Editing a nanobody against a bacterial diphosphokinase

The target is 2-amino-4-hydroxy-6-hydroxymethyldihydropteridine diphosphokinase from the Terrabacteria group.

Target sequence: MNTSAIALGSNLGDRSSILTAAVESLAQTPGIILEVTSSWYQTKAVGPPQPDYLNGAAILQVEMTPQALLATLLAIESKFGRIRTQRWGARSLDLDLLLYDDLILDTPELQIPHPRMCDRAFVLVPLAEIAPNLIEPISQREIKELVKQVDSSDVHLWMGN

Starting nanobody, numbered sequentially rather than by an antibody scheme: QVKLEESGGGSVQTGGSLRLTCAASGRTSDLSIMGWFRQAPGKEREFVSGIRLVGGVTGYADSVKGRFTISRDNAKNTVDLQMNSLKPEDTAIYYCAAKRRGLGNNLPERFQYWGQGTQVTVSS

Modelled complex:
Amino acid sequence: MNTSAIALGSNLGDRSSILTAAVESLAQTPGIILEVTSSWYQTKAVGPPQPDYLNGAAILQVEMTPQALLATLLAIESKFGRIRTQRWGARSLDLDLLLYDDLILDTPELQIPHPRMCDRAFVLVPLAEIAPNLIEPISQREIKELVKQVDSSDVHLWMGN
Amino acid sequence: QVKLEESGGGSVQTGGSLRLTCAASGRTSDLSIMGWFRQAPGKEREFVSGIRLVGGVTGYADSVKGRFTISRDNAKNTVDLQMNSLKPEDTAIYYCAAKRRGLGNNLPERFQYWGQGTQVTVSS
Repeated sequence: MNTSAIALGSNLGDRSSILTAAVESLAQTPGIILEVTSSWYQTKAVGPPQPDYLNGAAILQVEMTPQALLATLLAIESKFGRIRTQRWGARSLDLDLLLYDDLILDTPELQIPHPRMCDRAFVLVPLAEIAPNLIEPISQREIKELVKQVDSSDVHLWMGN
Repeated sequence: QVKLEESGGGSVQTGGSLRLTCAASGRTSDLSIMGWFRQAPGKEREFVSGIRLVGGVTGYADSVKGRFTISRDNAKNTVDLQMNSLKPEDTAIYYCAAKRRGLGNNLPERFQYWGQGTQVTVSS
């Protein structure tokens, strides 16, 4: 079993239901054990006017390669992809592979650690809830340290059901 | 075992203020989030406000933003909800709730621990 961290996001449709359904799909996937999921956080969208995101993070135990995991995440995203035909940036579901054990991988198809995770409060804040002591292998810093280095003022706890 | 006790409820006129306090006791070291839910007669329990105990990240329901403020006192092991500019629509039983670190969507409920509730009544 390998340990993987992922980020989840949705800013179109019933965001909480979409994120819940994505987590259920992951938990039902052979070779994936959902270890823990963060609370959802509401984050102001950047760029052109668009709905705010709900964001979260999860820790998975997996019996598959990082490439197979990426393919799984993309397949789950596609189940919600009919909203993606809108050209203006809103997404029903985003799933990002953040970490896979301490692997450092840099290929055109897959970059681990995720190249932007250390700059994104909407990734680090939820991840710090569930895995504050997890070490990011390039920087060799714990998530709780990394989250202090970003501006998180636009990331708020969302606790609707 | 965690026990949550609410205090500070009562009756107030429209525009008034109340401060609710939730005191946590027992095995509180693993709690990650505490917050407030409310339930009006004939309605479903709804989110009001929450705070992550490490780092202090807060959240508010849209209906209370700008009027309610959640805060935490580590020394007293309490979470407070300052409720200003109260409206009749805020009338409800207010429940304190808490969940442990590491709990995710694989649990039957998001919050494992609940207080008994405190009544807030806002008259015209």

Every structure and effect described here comes from a computer prediction, not a measurement.

Q: With the starting nanobody as the reference, what comes of editing its Ile33 to Met in CDR1 and Ile51 to Phe in CDR2?

A: Predicted affinity falls sharply. Ile33 rests against target Leu157 and Ile51 grazes it, but the variant has no reliable pose. Either replacement could disturb that fit.

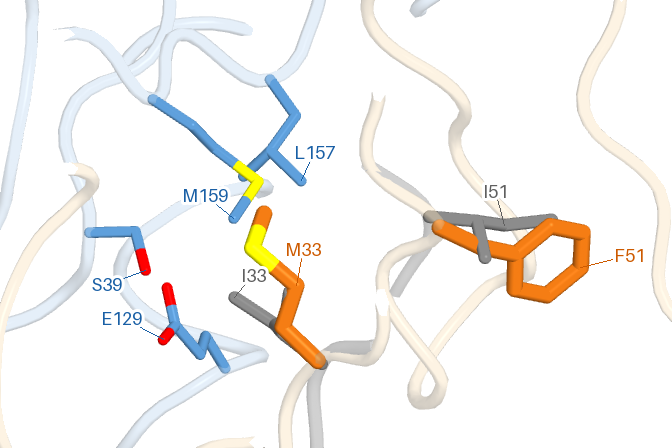
Ile33 to Met and Ile51 to Phe on the earlier pose near target Leu157, with old side chains gray, new ones orange and target residues blue. Dashes in these pictures mark polar contacts in a single prediction; only those that persist from model to model count as bonds in the text.

Q: What about binder Gly50 to Asp in CDR2 with Gly102 to Leu in CDR3?

A: The pair is strongly disfavored by the calculation. Gly50 lies near target Leu157 and Met159, and Gly102 near target Val36. The variant cannot be placed with confidence, perhaps because a charge suits the first, nonpolar site poorly or the second lacks room.

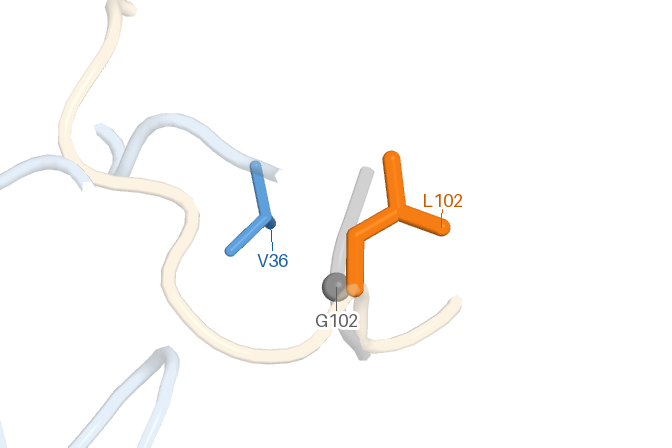
Gly102 to Leu, laid onto the earlier pose beside target Val36.

Q: How does the nanobody respond to Lys99 to Ser in CDR3?

A: It becomes a much poorer predicted binder. Lys99 only brushes target Ser39, yet the serine variant has no dependable pose. The lysine's reach or charge may matter more than that light contact suggests.

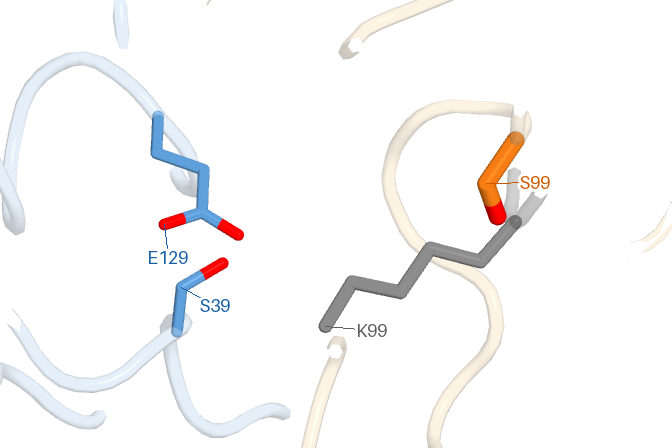
Lys99 to Ser, with target Ser39 and Glu129.

Q: What follows from binder Arg101 to Tyr, also in CDR3?

A: The edit is predicted to be deleterious. Arginine skims target Glu129, whereas tyrosine lies against target Ile130 and hydrogen-bonds to its backbone. These added contacts do not explain the loss.

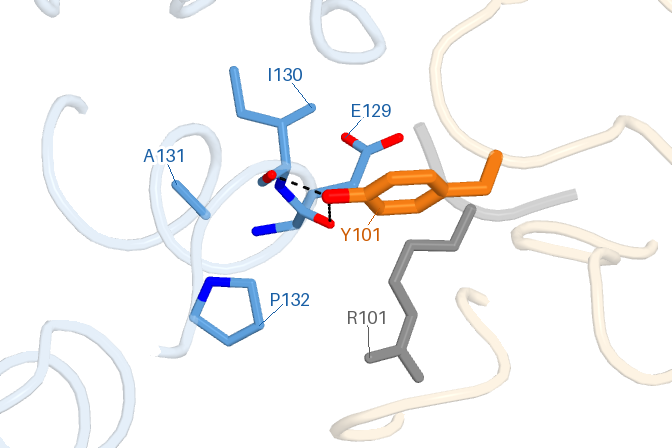
Arg101 to Tyr, with target Glu129, Ile130 and Pro132.

Q: How does the binder fare with Arg52 to Lys in CDR2, plus Leu103 to Val and Asn106 to Thr in CDR3?

A: It comes out far behind in the prediction. Arg52 hydrogen-bonds to target Tyr41 and the Val125 backbone and leans on Glu129. Binder Leu103 grazes target Val36 and Thr37, while Asn106 has no lasting partner. The variant's pose is too uncertain to read, and no single edit can be blamed.

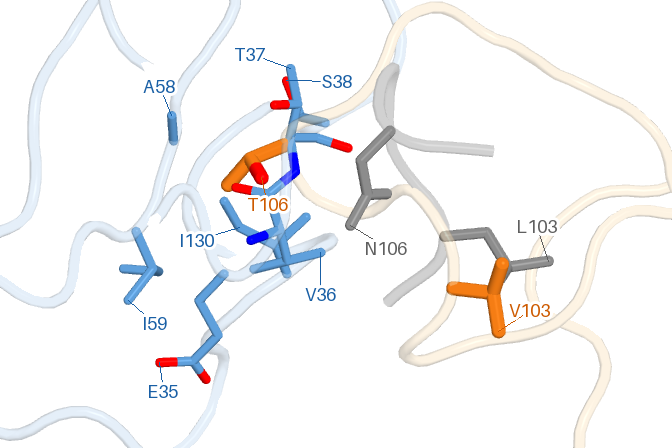
Leu103 to Val and Asn106 to Thr, laid onto the earlier pose near target Val36 and Thr37.

Q: What does binder Ile51 to Tyr do in CDR2?

A: Predicted affinity rises greatly, and this variant becomes the reference. Either residue makes only faint contact with target Leu157. Elsewhere, binder Val57 now meets target Val125, and binder Gly102 forms a backbone hydrogen bond with target Thr37. Tyrosine may therefore act indirectly, by adjusting how the loops sit.

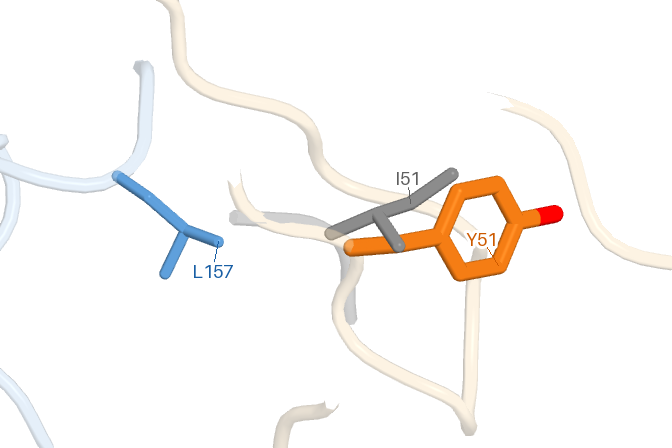
Ile51 to Tyr, with target Leu157.

Q: What happens with binder Asn105 to Lys and Leu107 to Tyr in CDR3?

A: The result is a far poorer predicted binder. The pose moves, with position 105 leaving target Trp40 for Ala27, and position 107 leaving target Trp158 and Gly160 for Thr20 and Thr37. Binder Ile33 and Phe111 pick up target Met159, but hydrogen bonds from binder Ser32 to target Glu129 and binder Asn106 to the target Trp158 backbone disappear. The new arrangement seems not to repay those losses.

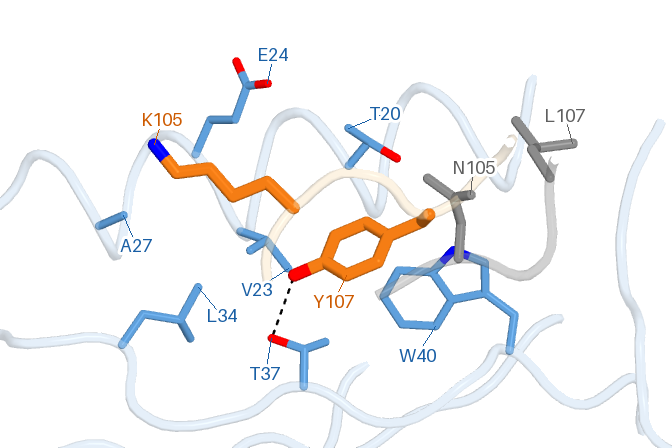
Asn105 to Lys and Leu107 to Tyr, with the old binder laid onto the new pose near target Thr20, Ala27, Thr37 and Trp40.

Q: What is the effect of binder Ser32 to Ala in CDR1 with Arg52 to Leu in CDR2?

A: The pair is predicted to be beneficial and is carried into the reference. Position 32 gives up its hydrogen bond to target Glu129. Leu52 replaces arginine's hydrogen bonds with close packing against target Tyr41 and Val125, and still touches Glu129. Binder Phe47 gains target Leu157 and binder Val54 gains target Pro132 and Lys144, though the Gly102 backbone bond goes. Nonpolar packing plausibly suits this patch, but neither edit is tested alone.

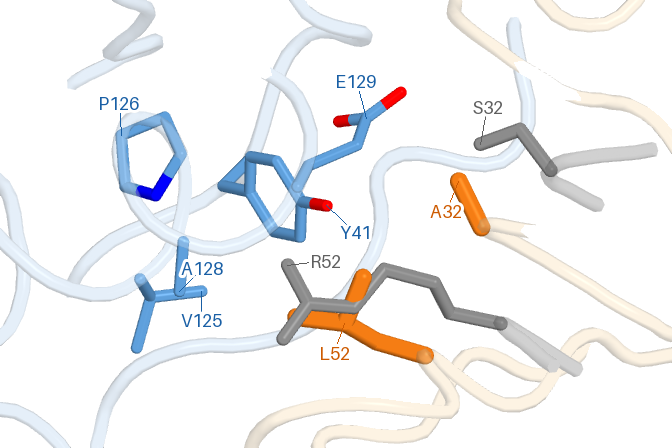
Ser32 to Ala and Arg52 to Leu, with target Tyr41, Val125 and Glu129.

Q: Where does binder Arg101 to Pro lead?

A: The edit is predicted to be neutral, so the reference stays. Arg101 here touches target Val36 and Ile130 and hydrogen-bonds to the Ile130 backbone, while proline simply sits against Glu129 and Ile130. New backbone bonds, from binder Leu103 to target Thr37 and binder Asn106 to target Met159, may offset the lost bond and binder Phe47's departure from target Leu157.

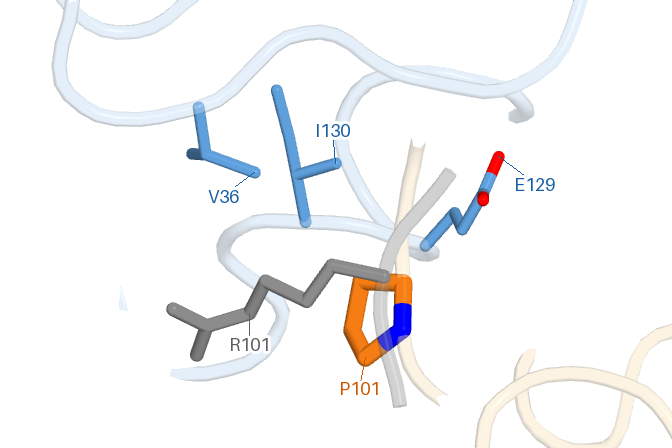
Arg101 to Pro, with target Val36, Glu129 and Ile130.

Q: What about binder Tyr51 to Ile together with Gly104 to Pro in CDR3?

A: This variant comes out behind in the prediction. Position 51 still just grazes target Leu157. Proline, which has no backbone NH, keeps glycine's backbone bond with target Trp40, loses the one with Ser38, and rests on Thr37 and Trp40. Given the earlier round at position 51, removing tyrosine is a plausible cause.

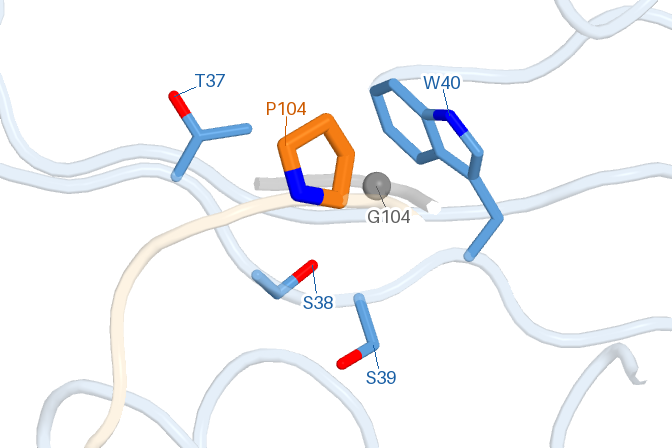
Gly104 to Pro, with target Thr37, Ser38 and Trp40.

Q: How do binder Gly59 to Tyr in CDR2 and Gly102 to His turn out?

A: Predicted affinity drops steeply. Gly59 sits close to target Leu157 and Met159, and Gly102 close to target Thr37, Ser38, Ser39 and Glu129. No trustworthy pose emerges, possibly because a ring crowds one or both sites.

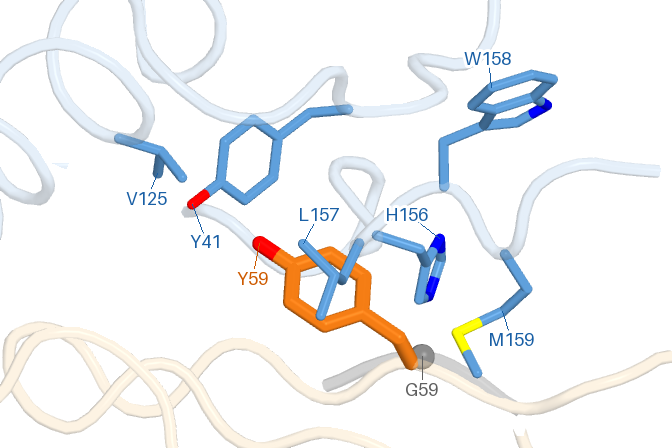
Gly59 to Tyr, laid onto the earlier pose near target Tyr41, Leu157 and Met159.

Q: What does the calculation make of binder Val57 to Ile in CDR2?

A: It strongly disfavors the edit. Both side chains nestle against target Tyr41, Val125 and His156, so the contacts do not account for the cost of the extra carbon in this reference.

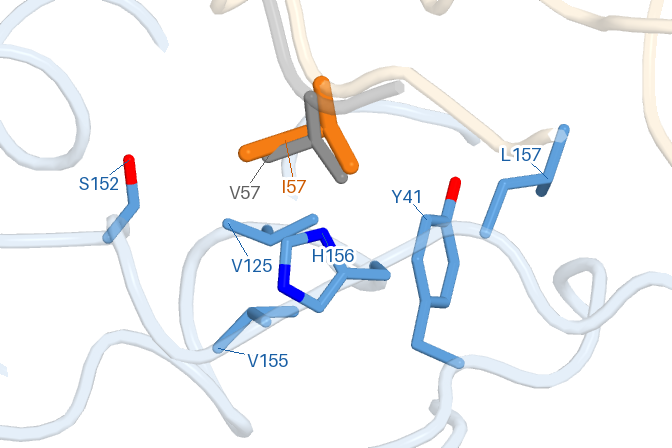
Val57 to Ile, with target Tyr41, Val125 and His156.

Q: What comes of binder Asp30 to Ser in CDR1, with Gly104 to Ala and Asn106 to Leu?

A: Predicted affinity is about unchanged, and the reference stands. Position 30 has no stable partner either way. The pose shifts, and position 104 trades backbone bonds with target Ser38 and Trp40 for a light touch on Glu35. Position 106 loses its bond to the target Trp158 backbone. New packing of binder Pro108 against target Thr37 and binder Phe111 against target Met159 may compensate.

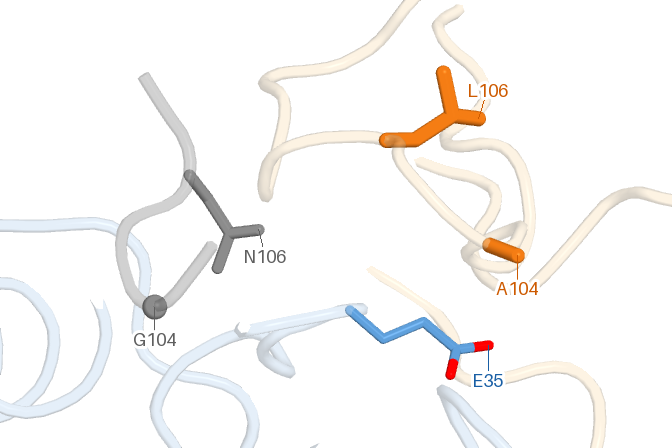
Gly104 to Ala and Asn106 to Leu, with the old binder laid onto the new pose near target Glu35.

Q: How does binder Ile33 to Met fare on its own?

A: It lands far behind in the prediction. Isoleucine touches both target Glu129 and Leu157, while methionine keeps only Leu157. A branched side chain seems to fill this space better than a long, flexible one.

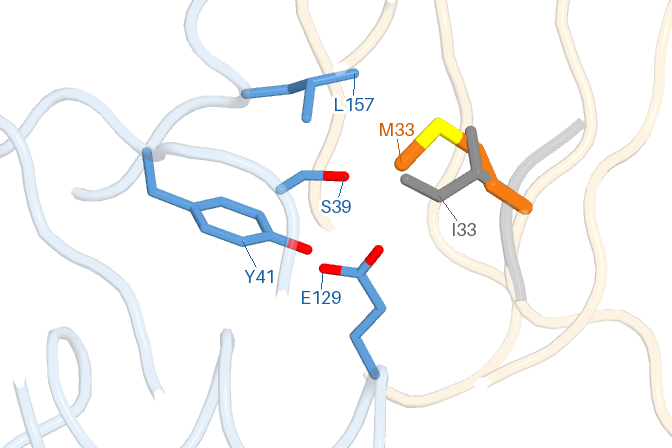
Ile33 to Met, with target Glu129 and Leu157.

Q: What follows from combining binder Gly55 to Ala in CDR2, Val57 to Ile and Gly104 to Pro?

A: The combination is favored by the calculation and becomes the reference. Alanine's methyl group firms up a faint contact with target Val147, and Ile57 keeps valine's partners. The pose shifts, with Pro104 losing glycine's backbone bonds and merely brushing target Glu35. Binder Phe111 gains target Met159, while binder Phe47 and Val54 release target Leu157 and Pro132, respectively. Ile57 may fit better in the shifted pose than it does as a lone edit, but no one change can take the credit.

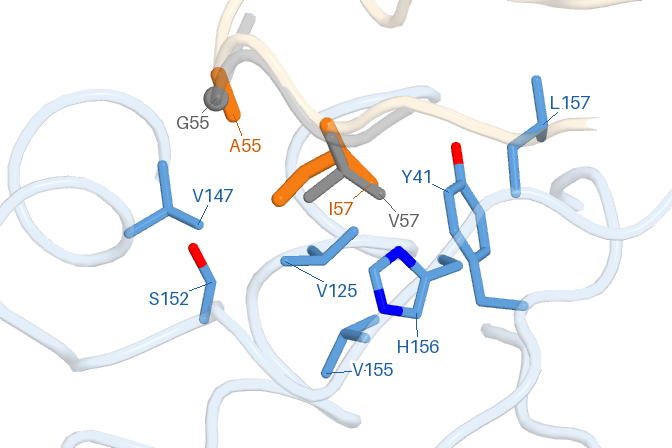
Gly55 to Ala and Val57 to Ile, with target Tyr41, Val125, Val147 and His156.

Q: What does binder Arg101 to Leu do?

A: The edit is neutral in the prediction and is not kept. Leucine retains arginine's contacts with target Ile130 and Pro132 but not Glu129. As with proline, this suggests that a positive charge here is dispensable.

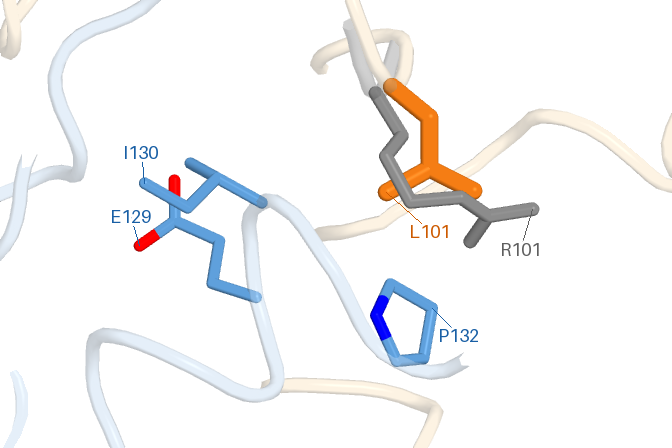
Arg101 to Leu, with target Glu129, Ile130 and Pro132.

The best design overall carries Ser32 to Ala, Ile51 to Tyr, Arg52 to Leu, Gly55 to Ala, Val57 to Ile and Gly104 to Pro. It is a far better predicted binder than the start, with a confidently modelled interface.

Final nanobody: QVKLEESGGGSVQTGGSLRLTCAASGRTSDLAIMGWFRQAPGKEREFVSGYLLVAGITGYADSVKGRFTISRDNAKNTVDLQMNSLKPEDTAIYYCAAKRRGLPNNLPERFQYWGQGTQVTVSS

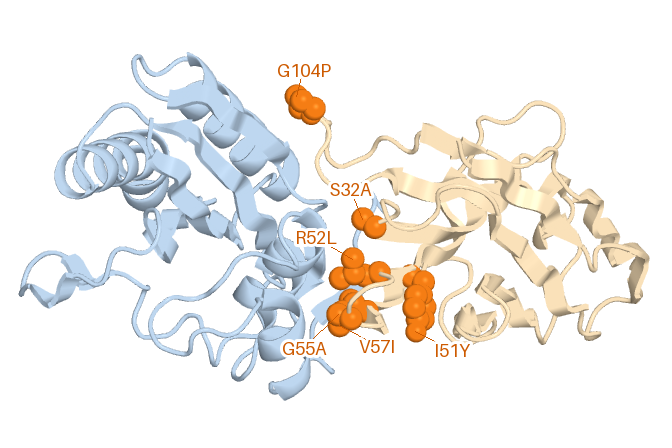
The final complex, with the target pale blue, the binder pale orange and side chains that differ from the start as orange spheres.

Against this target, the predictions favor a largely nonpolar CDR2. Binder Leu52 meets target Tyr41 and Glu129, Val54 meets Ala128 and Lys144, Ala55 meets Val147, and Ile57 meets Tyr41, Val125 and His156. Tyr51 helps, apparently indirectly. Branched binder Ile33 spans target Glu129 and Leu157, and aromatic binder Phe47 and Phe111 cover target Met159.

Polar anchors complete the modelled interface. Binder Lys99 forms a salt bridge with target Glu129 and a hydrogen bond with Ser39, which argues for a long, positive side chain there. The backbones of binder Thr58, Tyr60 and Pro108 bond to target Leu157, Asn161 and Ser39, respectively. Binder position 101, beside target Ile130, accepts arginine, proline or leucine.

The calculation disfavors binder Met33, Ser99 and Tyr101, and Ile57 without its accompanying edits. It also disfavors the tested pairs that enlarge glycines 50, 59 and 102 or put lysine at 105 with tyrosine at 107, though those effects cannot be assigned to single positions.